# Engineering a minibinder against a HicB-like antitoxin

The target was a HicB-like antitoxin domain-containing protein from Alphaproteobacteria.

Target sequence: MRYTAFIHKDPDSDFGVSFPDVPGCIAAGETIEAALKNAAEALAFHIEGIEADGDPVPVPRSPDDILSDPSFGEDRQGAIVASVPLVRDLGSTTRINVSLDLGLLKAIDEEARERKQTRSAFIASAVRKEIAG

Starting binder sequence: GSRLRLDLRDLRISPDDEPPVRAADLDEFLAALDEALERFGFDSFARRKALREARREAARRPPGEPPFRISIVR

Structure prediction before any mutation:
């Protein structure tokens, strides 16, 4: 699931990020790359809070629909348009049982060790990356 | 990155890893929000956006409705 973001910069300011379909979700950074990284964190953080309160999660519109909507005309002015993936971390874990090839499991454990991660942390990170594409 | 959550239902500011701060009224809440944004190094765009959205939501929502939430990451 991806949300459109607007990136702005005033003179003498950092880059600022806002989300047309997620009001109240804001990020900033000294570079475009930092601002987008912080925007992805802000998006996940904001959606987590909405879900924890039992409120409906905003449904993203396509970039084309947002860009053609006149109500965003001011926010769109001079903005860099980006697409930010929602990568959810539900803030809790559950135990599952899986069957994996022994050779694959050894490769997983070796990679996790090299990254100073647990097996579970590495698996979660790899799957999150694959889902986000 | 510093994270800040606001809950306009009870005028609460919840910085990451810090105790929440509650305000008695909207003016006090907006002043506390601006101070927190400055302390955490948010620049003029993020500060203006957050303050404008908080004022807009407070003006149109009575207390007790589902919260309007602001999340800011730097």
């Amino acid at each position: 699931m991806r949300y459109t973001a607007f990136i702005h910069k005033d003179p003498d300011s950092d880059f600022g990020v806002s989300f047309p379909d997620v009001p109240g979700c804001i990020a900033a950074g000294e570079t475009i790359e930092a601002a987008l990284k912080n925007a992805a964190e802000a998006l996940a953080f904001h959606i987590e809070g909405i879900e924890a309160d039992g409120d409906p999660v905003p449904v993203p519109r396509s970039p084309d629909d947002i860009l053609s909507d006149p109500s965003f005309g001011e926010d769109r002015q001079g903005a860099i348009v980006a697409s930010v993936p929602l990568v959810r971390d539900l803030g809790s874990t559950t135990r599952i049982n899986v069957s994996l090839d022994l050779g694959l499991l050894k490769a997983i454990d070796e990679e996790a060790r090299e990254r100073k991660q647990t097996r579970s942390a590495f698996i979660a990170s790899a799957v999150r990356k694959e889902i986000a594409g | 990155g510093s994270r800040l959550r606001l809950d306009l239902r009870d005028l609460r500011i919840s910085p990451d890893d810090e105790p929440p701060v509650r305000a008695a009224d909207l003016d006090e809440f907006l002043a506390a929000l601006d101070e927190a944004l400055e302390r955490f190094g948010f620049d003029s765009f993020a500060r203006r956006k957050a303050l404008r959205e908080a004022r807009r939501e407070a003006a149109r929502r009575p207390p007790g409705e589902p919260p309007f939430r602001i999340s800011i990451v730097r």

All structures and changes in binding described here came from computation, not from experiment.

## 1. L4→Y

L4, in the binder's first strand, only grazed target F45. With tyrosine in its place, predicted affinity was essentially unchanged, and the starting design remained the template. The larger ring made the same marginal contact, apparently adding little to the interface.

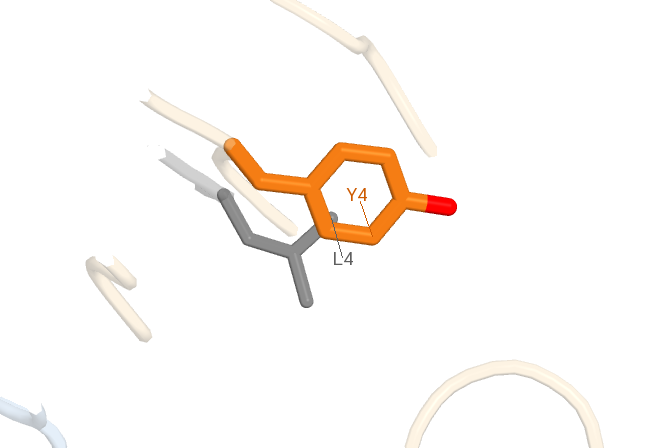
Binder mutation L4→Y, with the old side chain in gray and the new in orange; target residues, blue elsewhere, are too distant to appear. Throughout, dashed lines are the polar contacts of just the one model drawn; some don't hold up in repeat predictions, and the text doesn't count them.

## 2. D43→T/R48→H

Binder loop residue D43 rested against target S13, while R48, in the binder's second helix, had no consistent partner. The pair was computed to be neutral and was not kept. T43 still lay against target S13 and H48 found no partner, so the contacts changed little.

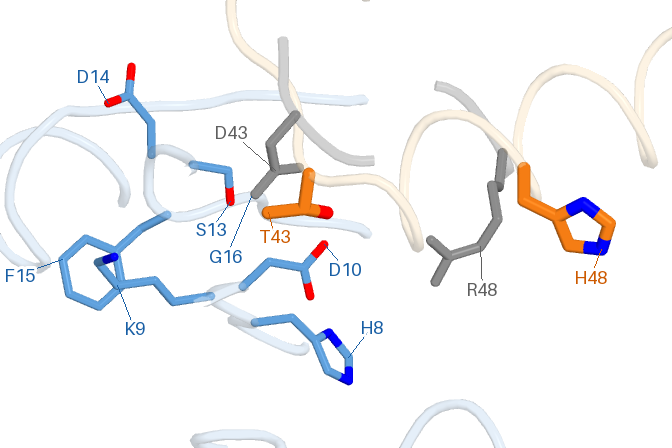
Binder mutations D43→T/R48→H near target H8, K9, D10 and S13.

## 3. R48→E

This mutation reversed the charge of the binder's unengaged R48. Predicted binding stayed about the same, and the template was retained. The model could not place the glutamate reliably, so its contacts offered no explanation.

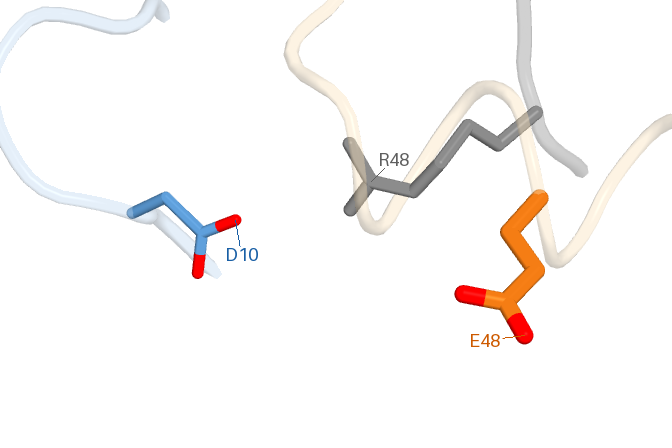
Binder mutation R48→E near target D10.

## 4. D7→N

D7, in the binder's first strand, made no lasting contact with the target. Exchanging its acid for an amide left predicted affinity level, and D7 was kept. N7 was equally uninvolved, and binder R3 stopped resting against target E41 at no evident cost.

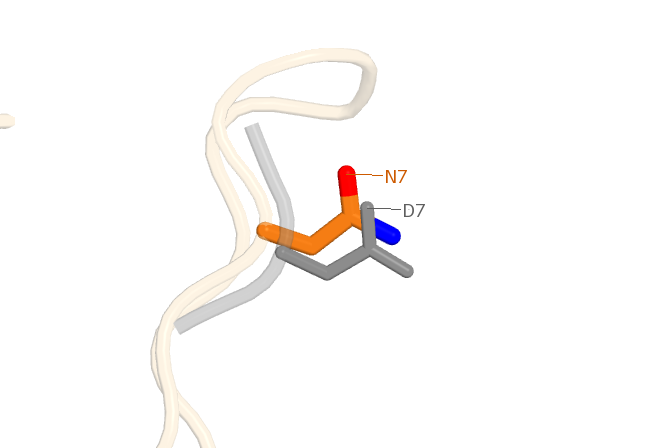
Binder mutation D7→N, with no target residue close enough to show.

## 5. R48→F

An aromatic ring replaced the partnerless binder R48. The modelled interface neither improved nor deteriorated, and the template stood.

F48 made no stable target contact, but its neighbors shifted. Binder F45 met target D10, binder E53 leaned against target G24, and binder K49 traded its salt bridge with target D75 for a hydrogen bond to target H8. The tolerance of such different side chains suggested that position 48 contributed little.

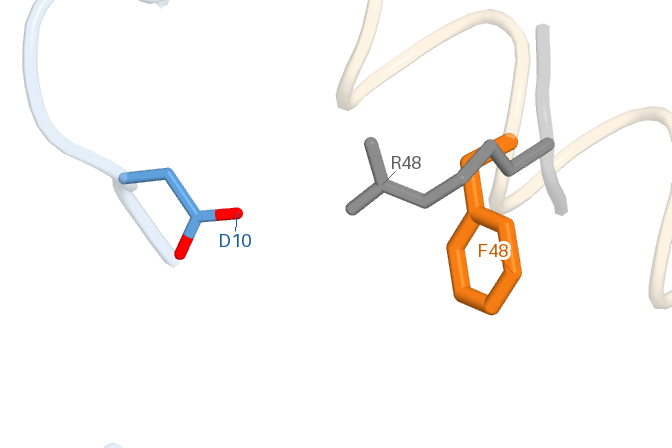
Binder mutation R48→F near target D10.

## 6. F68→I/V73→A

Binder loop residue F68 lay against target P23. V73, in the binder's third strand, formed backbone hydrogen bonds with target I26 and A28 and nestled against N38, E41 and A42 of a target helix.

Predicted binding was weaker, and the variant was discarded. Neither new residue could be positioned with confidence. Smaller side chains may have left the nonpolar surfaces less well filled, but the effects of the two mutations could not be separated.

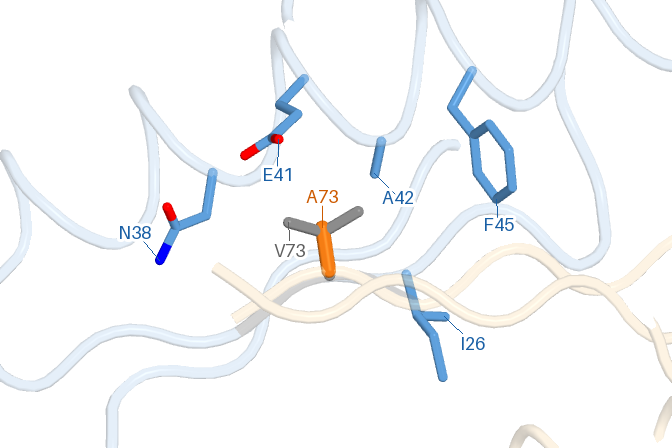
Binder mutation V73→A among target I26, N38, E41, A42 and F45.

## 7. I13→V

I13, in the binder's second strand, had no regular contact with the target. Shortening it made no appreciable difference to predicted affinity, and the mutation was not adopted. Valine likewise stayed out of the interface, which probably explained the indifference.

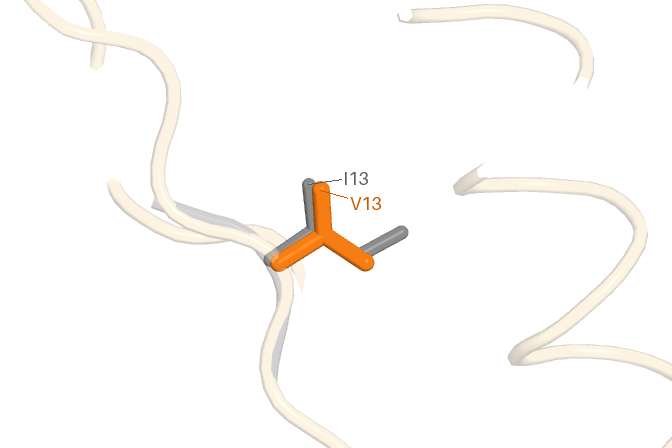
Binder mutation I13→V, with no target residue close enough to show.

## 8. G41→R/S71→L

Binder G41 sat in a loop without a target partner. S71, in the third strand, paired its backbone with target G24 and I26, lay against target F45 and H46, and hydrogen-bonded to that histidine. Predicted affinity was far higher, and this variant became the template.

R41 reached an acidic target loop, hydrogen-bonding to the backbone of D12 and engaging D14 through a salt bridge, backbone pairing and close packing. L71 preserved the serine's contacts except the hydrogen bond to target H46. Binder D43 also met target H8 and K9, and binder E53 met target P23, while binder R5 lost its hold on target F45 and R3 its packing with target E41. A positive charge beside the acidic loop was a plausible source of the gain, although neither mutation was tested alone.

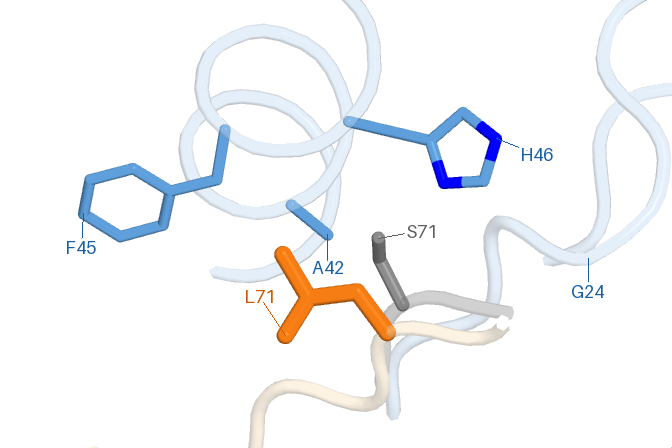
Binder mutation S71→L beside target G24, A42, F45 and H46.

## 9. L37→E/F45→Y

L37, in the binder's first helix, brushed target I26. The binder's F45, in its second helix, lay against target H8, E74 and D75. The pair was computed to be strongly unfavorable and was dropped.

Neither replacement had a dependable modelled position. Glutamate may have put charge into a nonpolar environment, or the tyrosine hydroxyl may have crowded its site, but both explanations were conjecture.

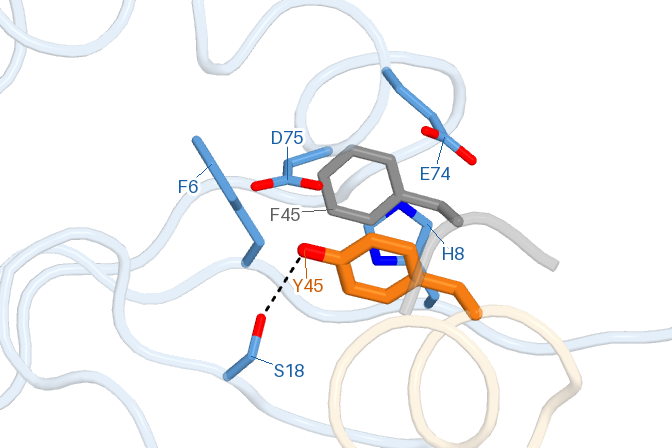
Binder mutation F45→Y among target F6, H8, S18, E74 and D75.

## 10. D43→P/L71→S

In the template, binder D43 touched target H8 and K9 and hydrogen-bonded to the backbone of target G16. Binder L71, here returned to serine, paired with target G24 and I26 and lay against target F45 and H46. The modelled interface improved, and both mutations were carried forward alongside R41.

P43 fitted against target H8, K9, S13 and G16, and S71 recovered its hydrogen bond to target H46. Binder R5 regained target F45, although binder K49 left target S18 and binder E53 lost contacts with target P23 and G24. Proline may have stiffened the loop in a useful shape, and serine may have suited the polar histidine. Their shares were unresolved, but leucine was evidently dispensable in this background.

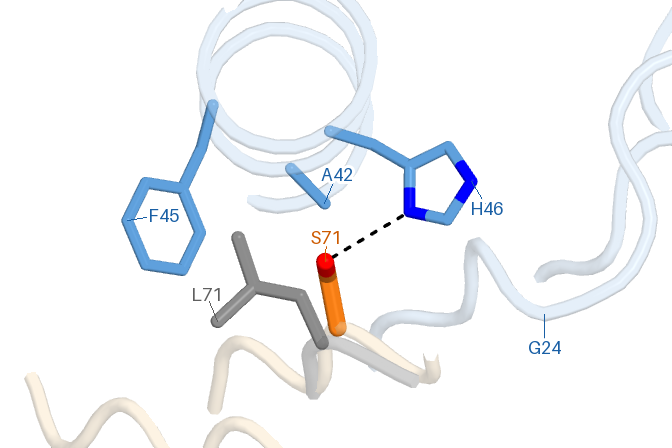
Binder mutation L71→S beside target G24, A42, F45 and H46.

## 11. I70→Q

I70, in the binder's third strand, rested on target G24. Glutamine made predicted binding much weaker, so isoleucine was kept.

Q70 still touched target G24, but binder R41 lost its hydrogen bonds to target D12 and D14 and its packing against the latter. Binder P43 picked up target D14 and A28, and the backbone of binder S44 bonded to target S13. The polar side chain may have disturbed hydrophobic packing that held strand and loop in register.

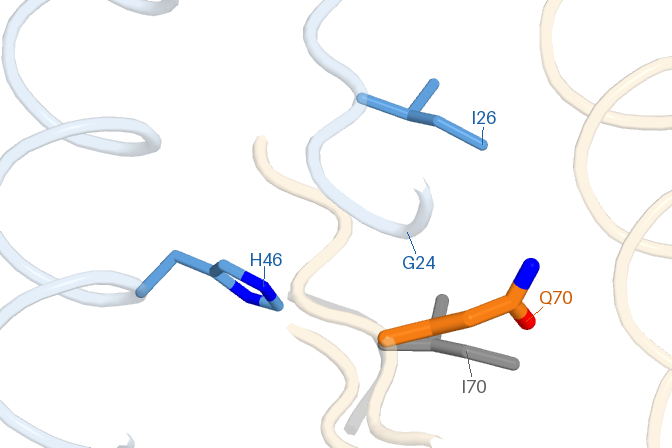
Binder mutation I70→Q near target G24, I26 and H46.

## 12. K49→R

K49, in the binder's second helix, formed a salt bridge with target D75. Predicted affinity hardly moved, and the template was unchanged. Arginine made the same bridge, suggesting that either positive residue sufficed. Elsewhere, binder E53 met target P23, and binder R3 lost its salt bridge with target E41.

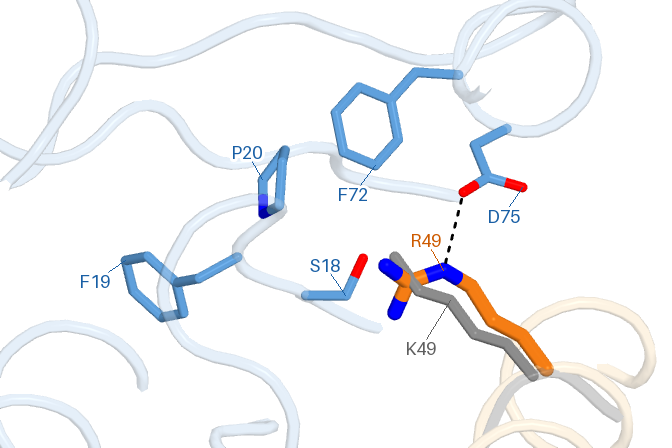
Binder mutation K49→R near target S18, F19, P20, F72 and D75.

## 13. L51→A/R69→N

L51, in the binder's second helix, had no persistent target contact. R69, in the third strand, lay along target H46 and G49 and formed a salt bridge with target D53. The modelled interface deteriorated sharply, and the variant was rejected.

A51 remained unengaged, while N69 only skimmed target G24, H46 and D53. Binder R5 lost its hydrogen bond to target F45, and new packing by binder L37, K49 and E53 did not compensate. Losing arginine's reach and charge probably mattered, though alanine may also have loosened the binder's core.

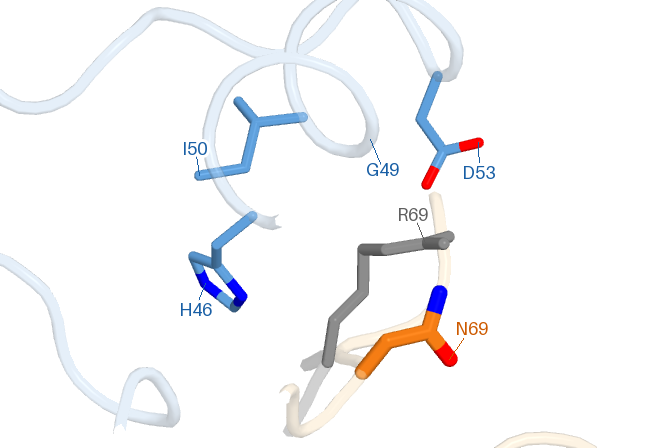
Binder mutation R69→N beside target H46, G49, I50 and D53.

## 14. R69→N/V73→I

Binder R69, the partner of target D53, again became asparagine. Binder V73, seated against target N38, E41 and A42, grew by a methylene group. Predicted affinity was lower, and the template was retained.

N69 hydrogen-bonded to target D53, and I73 kept the valine's contacts while reaching target F45. Binder R3 lost its salt bridge to target E41, and R5 its hydrogen bond to target F45. The decline in both N69 variants pointed toward a need for arginine, although neither isolated that mutation.

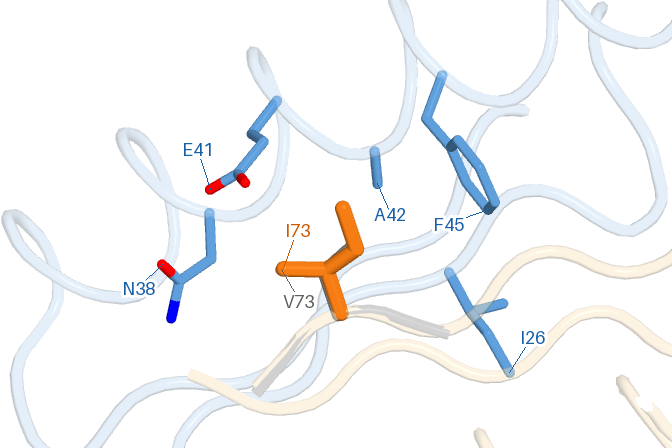
Binder mutation V73→I among target I26, N38, E41, A42 and F45.

## 15. G1→S

G1, at the binder's amino terminus, had no settled contact with the target. Predicted binding was stronger with serine, and this variant became the template. S1 formed a hydrogen bond with E41 of the target helix. As the only altered contact, this bond was the likely cause, perhaps tethering a mobile chain end.

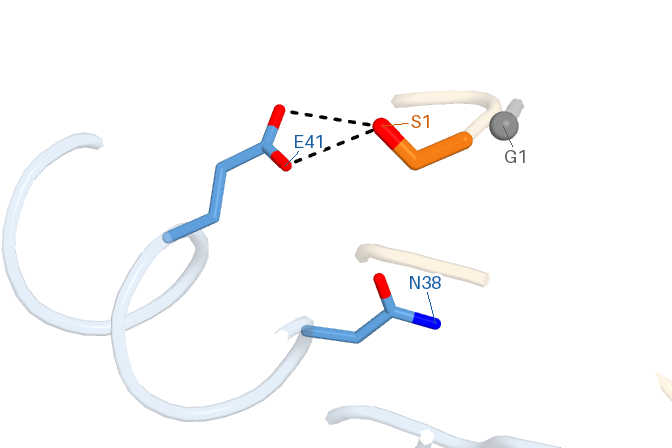
Binder mutation G1→S near target N38 and E41.

## 16. K49→R

In the template carrying S1, binder K49 lay against target D75 and formed a salt bridge with it. Arginine was again computed to be neutral, and lysine stayed. R49 reproduced both interactions, and binder P43 additionally touched target D10. The two basic residues appeared interchangeable here.

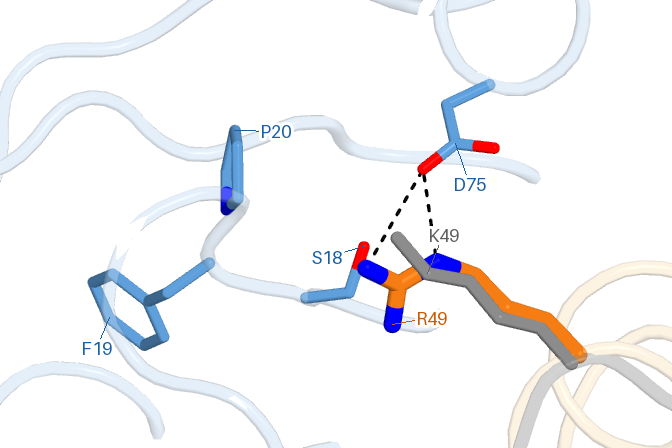
Binder mutation K49→R near target S18, F19, P20 and D75.

## The final design and the target's preferences

The best design was variant 15, carrying G1→S/G41→R/D43→P relative to the start. Its predicted binding was far stronger than that of the starting design, and its interface was modelled with confidence.

Final binder sequence: SSRLRLDLRDLRISPDDEPPVRAADLDEFLAALDEALERFRFPSFARRKALREARREAARRPPGEPPFRISIVR

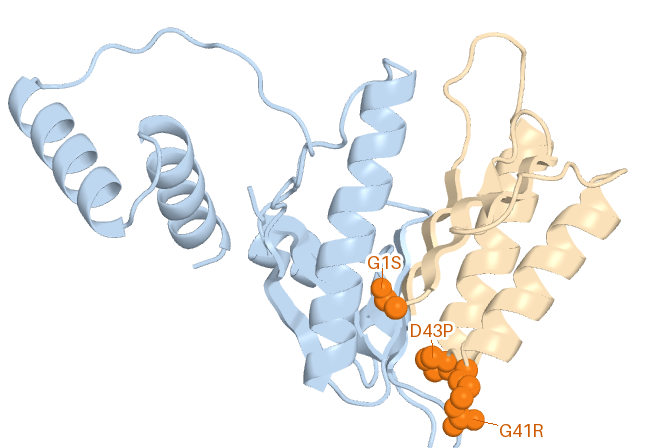
The final complex, with the target in pale blue, the binder in pale orange and the side chains that differ from the start as orange spheres.

The predictions favored a binder strand paired with target G24, I26 and A28 through the backbones of S71 and V73. Along this stretch of the binder, the best combination was aromatic F68, long and positive R69 facing target D53 and D55, hydrophobic I70, serine at 71 bonding to target H46, and valine at 73.

Around the strand, the favored design met the target's acids with positive or polar groups: R41 at target D14, R74 at target D14 and E30, lysine or arginine at 49 for target D75, and S1 at target E41. Binder P43 and F45 supplied nonpolar rings beside target H8.

The models argued most directly against glutamine at binder position 70. They also disfavored L37→E/F45→Y, F68→I/V73→A and both pairs that removed R69. The mutations tried at binder positions 4, 7, 13 and 48, which scarcely met the target, offered no predicted benefit.